Designing a minibinder for the ATP synthase epsilon chain

How can a small helical protein grip a surface made mostly of beta strands, where oily and aromatic side chains lie among hydroxyl, amide and acidic groups? This site on the ATP synthase epsilon chain of Mycoplasmopsis synoviae poses that problem: covering nonpolar surface is generally favorable, but polar groups taken out of water need new partners.

Target sequence: MAKLKLTITTPSAIFYDDLVDIVTLRVNLGYKGFLPNASEFFSNIEPGTLTINYENSSDMIKCHIGSGLIYSNKESVNIITDDIVKIEDINLDALNKQKEMLENRLKENLRESLLKQVEEKLENINSRIKAYNEFKK

Starting binder, 64 residues: MIAEKLKELGLKPSNVKYLARKYLSTNDEIVKEEFKQMMKIILKAIGLDPEKLDEYIEEFLKED

Folding the sequences together gives this model.
């Protein structure tokens, strides 16, 4: 049975490095499942849920991933990101506090570049909260 | 120039610049090797010699 070598690397460490059946994550046009023997693929990663293996399998792992880069070929998937966490490790209370702080920052008169940074951070926080809530169900 | 070639592949130049900066700055040799291999794949995909990686990274980071 064919397996896919999945490597997920952050600037500080190798987050994941093992053989998997499938990895599914959000790219430009939506969620895409990467299987063994698929054609070469290269893309930006869009914030969302990253799922290792099949839904409801005993070896399923669900993560939230922010932005990053993905390269895949027949044998491997290589992901580089600075923003990945297992959904079960997400601290919802901390996220809600961060969200409130950023929302309060939006009430200030911010420069355009800082406003964009705050809005991007809020988008990512909302994506993490959504992933957490969907996993809990 | 490099930025334009990246856009033709559908990649965000800012994401690739971030990767290049982290490749140069990381002290973890295993992480650095993974970033290096991704950079080489990108260079090959845009028609540049992956063995000239350090040259192209230097050039790319000077682009605005």
């Amino acid at each position: 049975m064919a397996k896919l070598k999945l490597t997920i690397t952050t600037p500080s460490a190798i987050f994941y490095d093992d053989l998997v059946d499938i990895v599914t994550l959000r790219v430009n046009l939506g969620y895409k499942g990467f299987l063994p023997n698929a054609s070469e693929f290269f893309s930006n990663i869009e914030p969302g849920t990253l799922t290792i293996n099949y839904e409801n399998s005993s070896d399923m792992i669900k993560c939230h991933i922010g932005s990053g880069l993905i390269y895949s070929n027949k044998e491997s998937v290589n992901i580089i990101t600075d923003d990945i966490v297992k959904i079960e490790d997400i601290n919802l209370d901390a996220l809600n506090k961060q969200k409130e702080m950023l929302e309060n920052r939006l009430k200030e008169n911010l420069r355009e570049s800082l406003l964009k940074q705050v809005e991007e951070k809020l988008e990512n926080i909302n994506s993490r909260i959504k992933a957490y809530n969907e996993f809990k169900k | 120039m490099i930025a334009e070639k990246l856009k033709e592949l559908g990649l965000k130049p800012s994401n690739v610049k971030y990767l290049a900066r982290k490749y140069l700055s990381t002290n973890d040799e295993i992480v650095k090797e993974e970033f290096k291999q991704m950079m080489k794949i990108i260079l090959k995909a845009i028609g540049l010699d992956p063995e000239k990686l350090d040259e192209y990274i230097e050039e790319f980071l000077k682009e605005d």

Nothing here is measured in a laboratory; the structures and all effects on binding are computed. Each mutant is made from, and compared with, the reference, meaning the best design so far. All changes are in the binder.

Mutant 1. Problem: How does Glu34Lys/Lys40Ala/Asp54Glu compare with the starting design? Solution: The modelled interaction gets weaker. In helix 3, Lys34 keeps the glutamate's contact with target Thr9 and adds Thr7. Binder positions 40 and 54 have no lasting contact with the target before or after, so the contacts do not explain the loss.

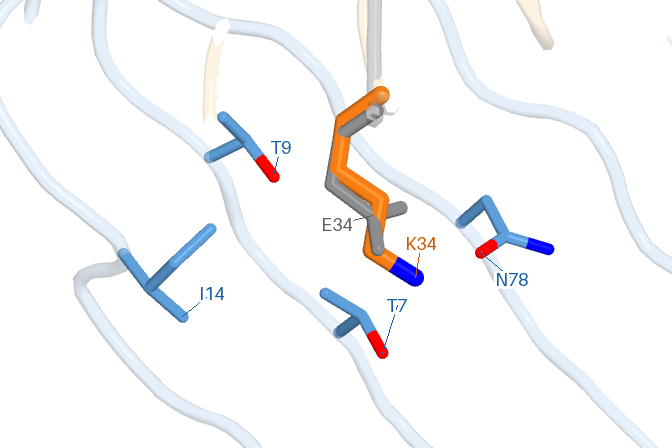
Glu34Lys, with the old side chain gray, the new one orange, and target Thr7, Thr9, Ile14 and Asn78 blue. Throughout, dashed lines are the polar contacts of just the one model drawn; some don't hold up in repeat predictions, and the text doesn't count them.

Mutant 2. Problem: What does Val31Gln do? Solution: It is inferior by the score. Val31 in helix 3 nestles against target Thr9, Pro11 and Ala13, whereas glutamine only grazes Thr7, Thr9 and Ile14. Farther away, binder Lys12 loses its bonds to target Asn44 and Glu46. The longer, polar side chain probably fits this patch poorly.

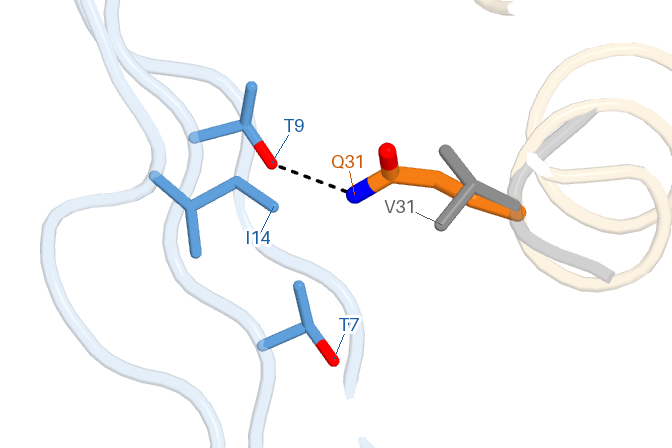
Val31Gln near target Thr7, Thr9 and Ile14, with the old binder laid onto the new pose.

Mutant 3. Problem: How does Phe35Met fare? Solution: The change weakens the modelled interaction. From helix 3, the phenyl ring spans target Thr9, Thr10, Pro11 and Ile80, while methionine reaches only Pro11. A flexible chain seems to cover this surface less well than a broad ring.

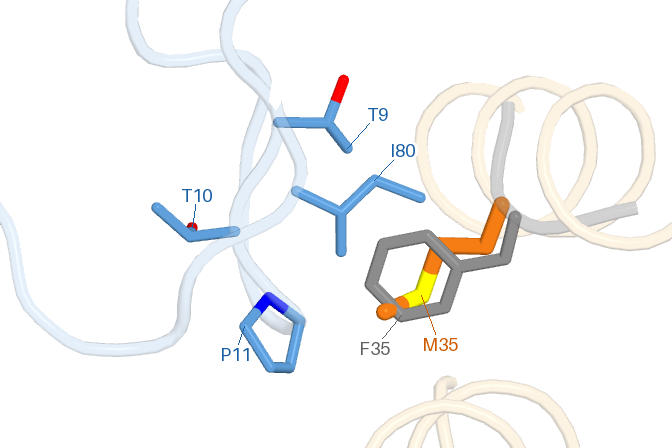
Phe35Met with target Thr9, Thr10, Pro11 and Ile80.

Mutant 4. Problem: What follows from Leu11Gln/Asp28Gly/Glu34Ala? Solution: The modelled interaction gets far weaker. In the reference, loop residue Leu11 rests on target Phe42 and Ser43, Asp28 brushes target Ser12, and Glu34 meets target Thr9. The mutant cannot be placed reliably on the target, so its contacts are unknown and no single change can be blamed.

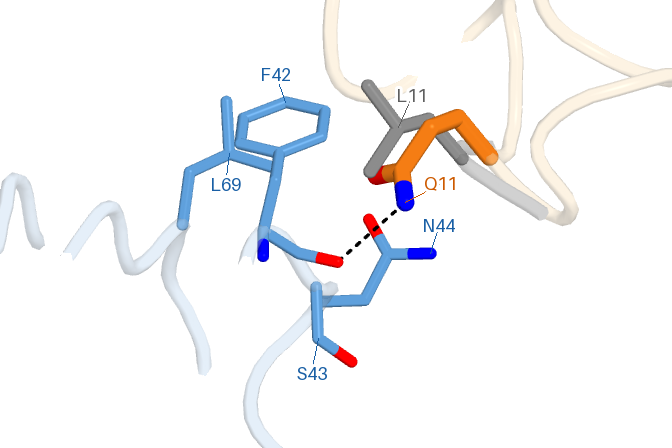
Leu11Gln with target Phe42, Ser43, Asn44 and Leu69.

Mutant 5. Problem: Where does Gly10Ser/Asn15Met/Ile41Leu stand? Solution: By the score, it is inferior. Ser10 keeps the backbone hydrogen bond to target Asn44. Met15 lies along target Ser67, Gly68 and Leu69 but gives up the asparagine's hydrogen bond to Asn44, and Leu41 retains target Tyr71 while losing Phe42. Either loss could contribute.

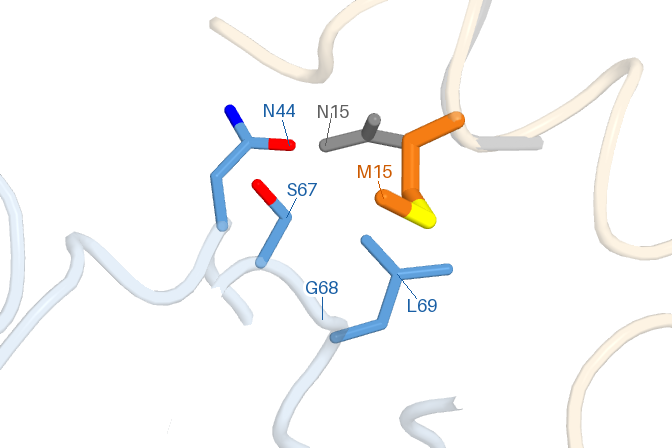
Asn15Met with target Asn44, Ser67, Gly68 and Leu69.

Mutant 6. Problem: What does Glu34Lys do alone? Solution: The modelled interaction gets stronger, and this mutant becomes the reference. Lysine keeps the contact with target Thr9 and adds Ile14, plausibly through its long hydrocarbon stem, while packing around target Leu69 rearranges. The setback in mutant 1 therefore seems to come from Lys40Ala, Asp54Glu or both, although neither position steadily touches the target.

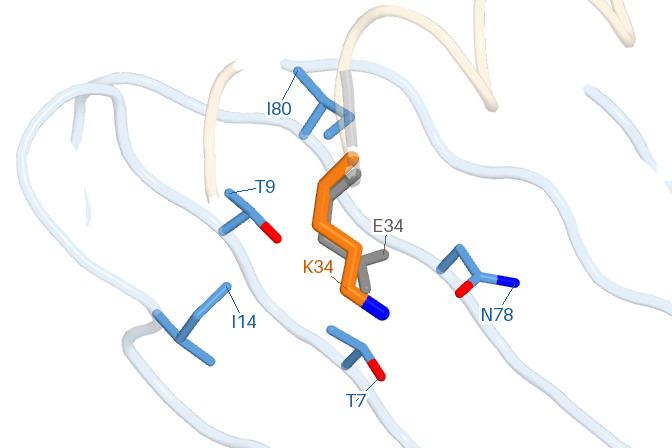
Glu34Lys with target Thr7, Thr9, Ile14, Asn78 and Ile80.

Mutant 7. Problem: How does Leu6Ile/Tyr18Trp/Ile41Asn compare? Solution: It is superior by the score, and all three changes are carried forward. In helix 2, Tyr18 hydrogen-bonds to target Asp82; tryptophan gives up that bond but spreads across Pro11, Ile80, Thr81 and Asp82. Asn41 meets target Phe42 and Tyr71 as isoleucine does, and position 6 stays off the interface. The larger ring is a plausible source of the gain, but it is not tested alone.

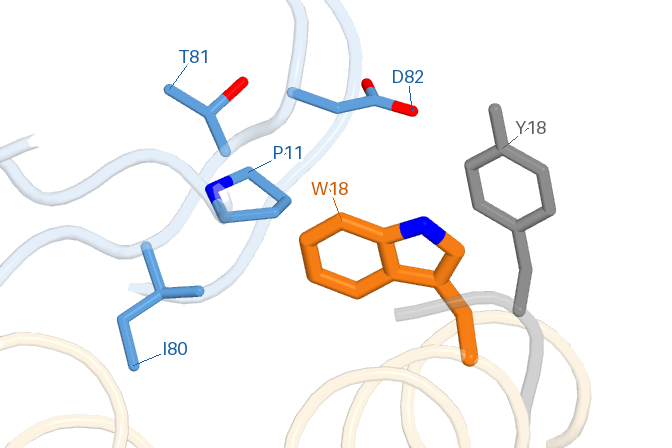
Tyr18Trp with target Pro11, Ile80, Thr81 and Asp82.

Mutant 8. Problem: What comes of Trp18Tyr/Phe35Met/Met38Leu? Solution: A weaker modelled interaction results. Tyr18 recovers the hydrogen bond to target Asp82 but lacks tryptophan's wider coverage. Met35 loses target Thr9 and Thr10, and Leu38, also in helix 3, loses target Phe42 and Asn78. Thinner packing across the strands is a likely cause.

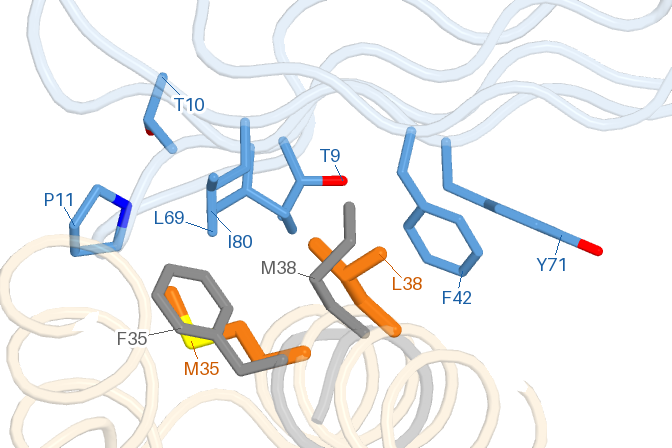
Met38Leu and Phe35Met with target Thr9, Thr10, Pro11, Phe42, Leu69, Tyr71 and Ile80.

Mutant 9. Problem: What is the effect of Trp18Val/Asn41Tyr? Solution: The pair is far inferior by the score. Valine holds none of the tryptophan's contacts with target Pro11, Ile80, Thr81 and Asp82, apparently being too short. Tyr41 touches the same target residues as asparagine, Phe42 and Tyr71, so suspicion falls mainly on position 18.

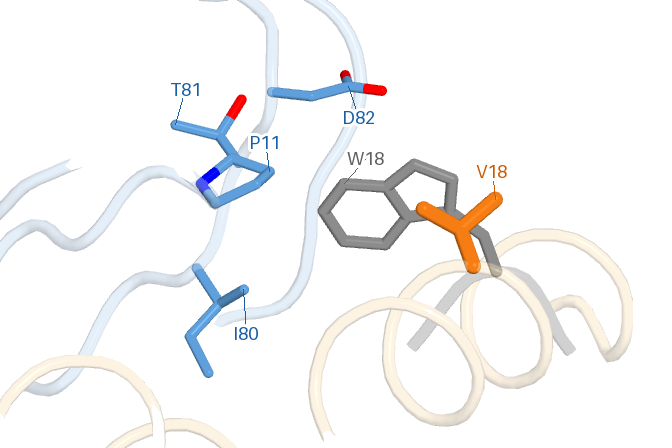
Trp18Val with target Pro11, Ile80, Thr81 and Asp82.

Mutant 10. Problem: How does the design respond to Gly10Ser/Leu11Ser? Solution: Its modelled interaction gets much weaker. Both loop serines hydrogen-bond to target Asn44, but the leucine's packing against Phe42 and Ser43 disappears, as does the backbone bond from binder Lys12 to target Asn44. The new polar contacts apparently cannot replace the original arrangement.

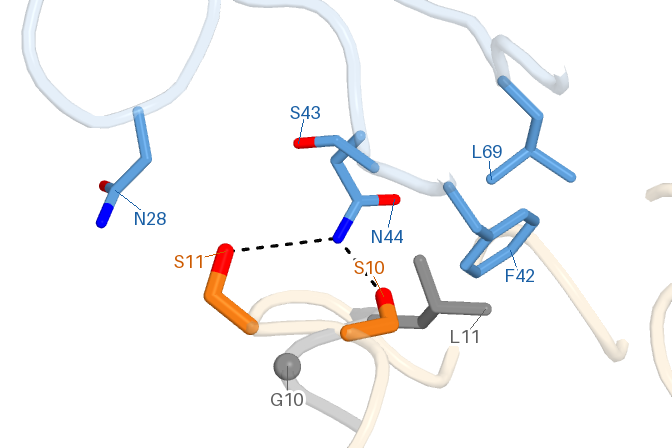
Leu11Ser and Gly10Ser with target Asn28, Phe42, Ser43, Asn44 and Leu69.

Mutant 11. Problem: What happens with Leu11Ile/Phe35Met? Solution: The score is about level, and the reference stays. Ile11 keeps target Phe42 and Ser43 and adds Leu69, while Met35 holds target Pro11 and Ile80 but loses Thr9 and Thr10. Since Phe35Met alone is unfavorable in mutant 3, isoleucine may offset it, or methionine may cost less in this newer background.

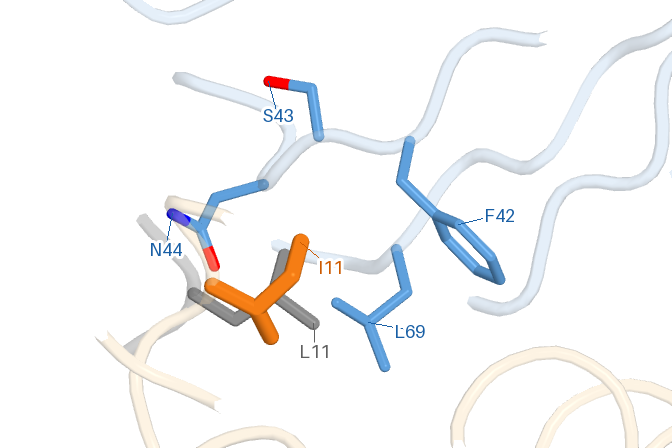
Leu11Ile with target Phe42, Ser43, Asn44 and Leu69.

Mutant 12. Problem: Where does Leu19Ala/Asp64Asn stand? Solution: The modelled interaction strengthens, making this the new reference. Leu19 in helix 2 presses on target Leu69 and Ile80, which alanine only skims; position 64 remains off the interface. Elsewhere, binder Lys34, Met38 and Ala45 gain contacts with target Ile14, Ile70 and Phe42, respectively. A smaller residue at 19 may let helix 3 settle closer, though the two changes are not separated.

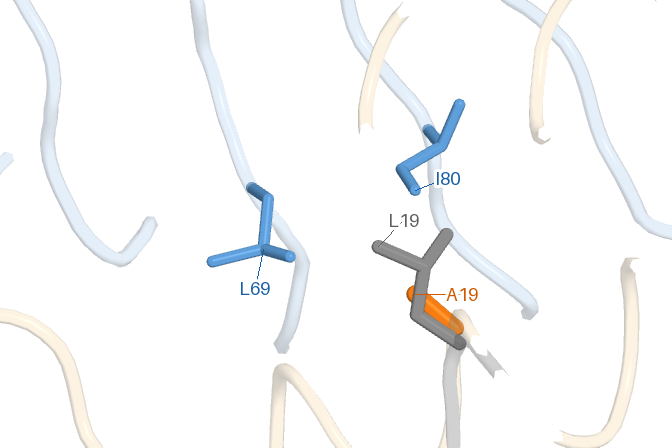
Leu19Ala with target Leu69 and Ile80.

Mutant 13. Problem: How does Leu11Phe/Lys34Arg fare? Solution: By the score, it is far inferior. Phe11 keeps target Phe42 and Ser43 and adds Leu69. Arg34 keeps target Thr7, Thr9 and Ile14, adding a hydrogen bond to Thr9 and a salt bridge with Asp17. These gains do not explain the outcome, and they show that extra contacts need not improve a design.

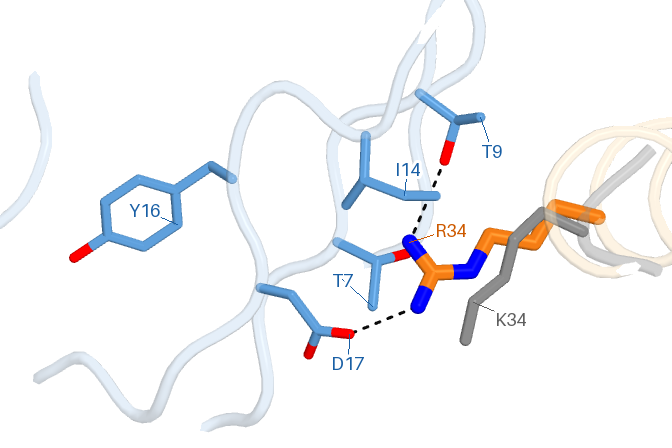
Lys34Arg with target Thr7, Thr9, Ile14, Tyr16 and Asp17.

Mutant 14. Problem: What does Val31Ser do? Solution: The modelled interaction gets far weaker. Serine loses the valine's hold on target Thr9, Pro11 and Ala13, the binder shifts, and its Ile30 leaves target Ile14. Together with Val31Gln, this suggests that the patch prefers a compact nonpolar group to a polar one, whether longer or shorter.

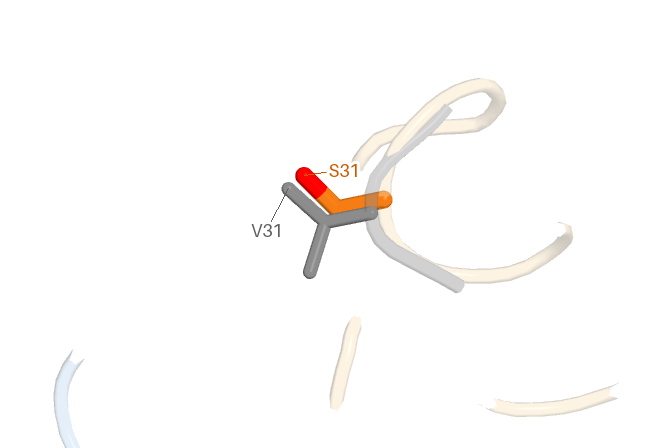
Val31Ser, with the old binder laid onto the new pose and no target residues drawn.

Mutant 15. Problem: What is the effect of Leu11Ser alone? Solution: The mutant is inferior by the score. Serine makes only glancing contact with target Phe42 and Ser43, where leucine packs, and binder Gly10 loses its backbone hydrogen bond to target Asn44. Leucine probably both covers the aromatic ring and positions the loop for bonding.

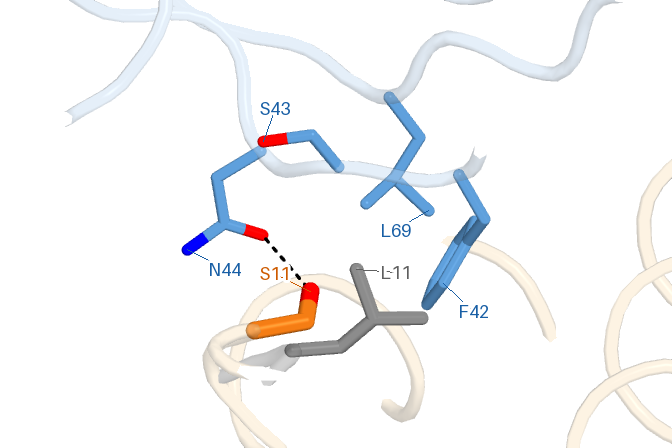
Leu11Ser with target Phe42, Ser43, Asn44 and Leu69.

Mutant 16. Problem: What follows from Trp18Tyr/Lys34Glu? Solution: Restoring these starting residues weakens the modelled interaction. Tyr18 bonds to target Asp82 but leaves Pro11, Ile80 and Thr81, while Glu34 keeps target Thr7 and Thr9 but loses Ile14. Both give up nonpolar contact, which fits mutants 6 and 7, though their shares of the loss are unknown.

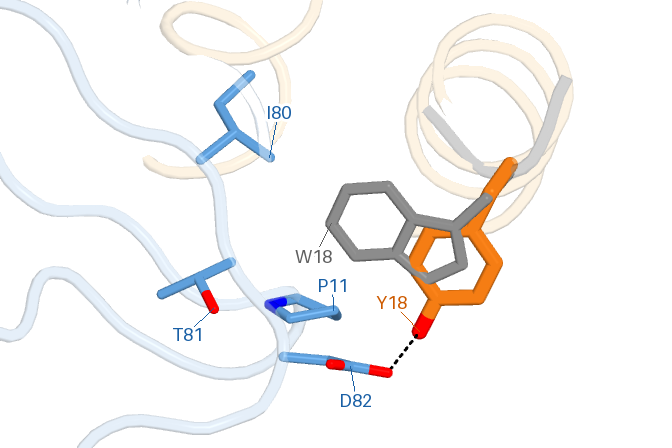
Trp18Tyr with target Pro11, Ile80, Thr81 and Asp82.

Mutant 17. Problem: How does Asp28His compare? Solution: The modelled interaction is essentially unchanged, and the change is not kept. Either side chain at this loop position merely brushes target Ser12, so exchanging an acid for a ring probably matters little at the rim.

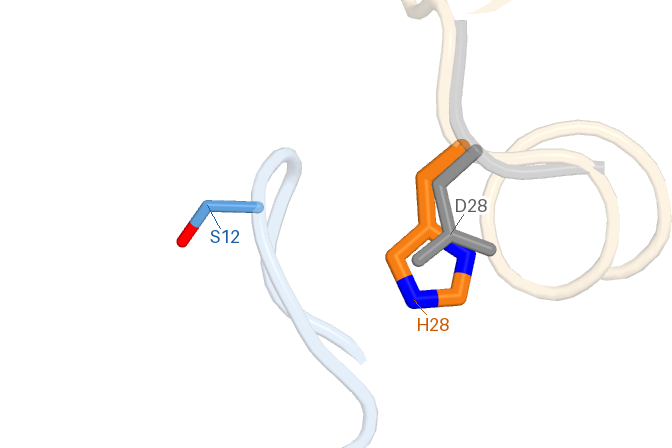
Asp28His with target Ser12.

Mutant 18. Problem: What comes of Leu9Val/Gly10Gln/Lys12Leu? Solution: A far weaker modelled interaction results. None of the new residues stays in contact with the target. The backbone hydrogen bonds from Gly10 and Lys12 to target Asn44 vanish, along with the lysine's salt bridge to target Glu46, and binder Leu11 leaves target Phe42 and Ser43. The loop appears to disengage, though no single change can be held responsible.

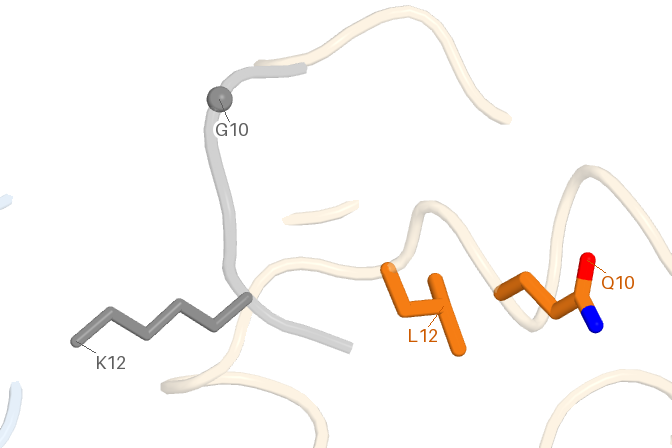
Lys12Leu and Gly10Gln, with the old binder laid onto the new pose and no target residues drawn.

Mutant 19. Problem: What happens with Lys22Glu? Solution: It roughly ties by the score, so the reference stays. Both side chains lean from helix 2 onto target Pro11. Proline is uncharged, which may be why reversing the charge makes so little difference.

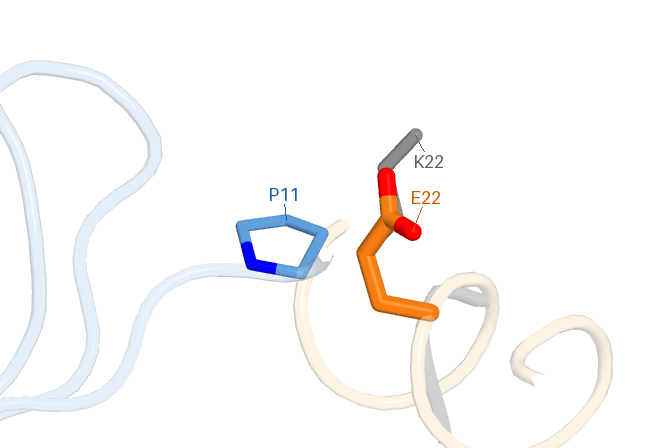
Lys22Glu with target Pro11.

The best design overall is mutant 12, which carries Leu6Ile/Tyr18Trp/Leu19Ala/Glu34Lys/Ile41Asn/Asp64Asn. It is far superior to the start by the score, and its interface is predicted with confidence.

Final sequence: MIAEKIKELGLKPSNVKWAARKYLSTNDEIVKEKFKQMMKNILKAIGLDPEKLDEYIEEFLKEN

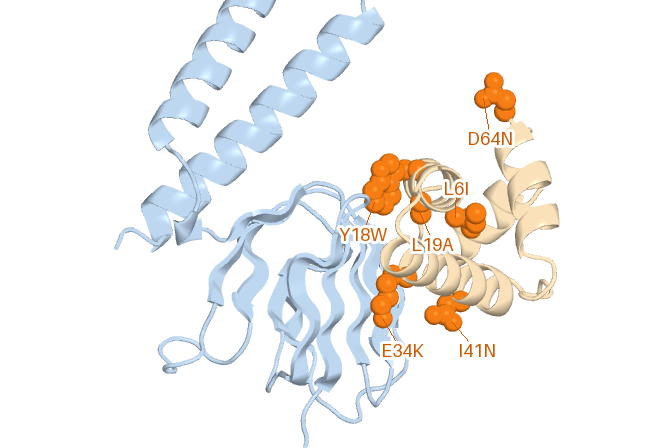
The whole final complex, with the target pale blue, the binder pale orange, and side chains that differ from the start as orange spheres.

What does this target want from a binder? The predictions favor broad, well-fitted packing around target Thr9, Pro11 and Ile80. On the binder, that means compact, nonpolar Val31, aromatic Phe35 and, judging from combined changes, a large tryptophan ring at 18. Lysine is preferred to glutamate at 34, where it reaches target Ile14. Met38 covers target Leu69, Tyr71 and Ile80 in the best design, and a small residue at 19 may give helix 3 room.

Around target Phe42, Asn44 and Glu46, the predictions favor keeping the binder's loop: Gly10 and Lys12 for backbone hydrogen bonds, with leucine, or perhaps isoleucine, between them. Nearby Asn15 adds its own hydrogen bond to target Asn44. Binder positions 22 and 28 tolerate the changes tried. The predictions argue against polar residues at 11 or 31 and against combinations that shrink residue 18, strip the loop of its bonds, or pair Phe11 with Arg34.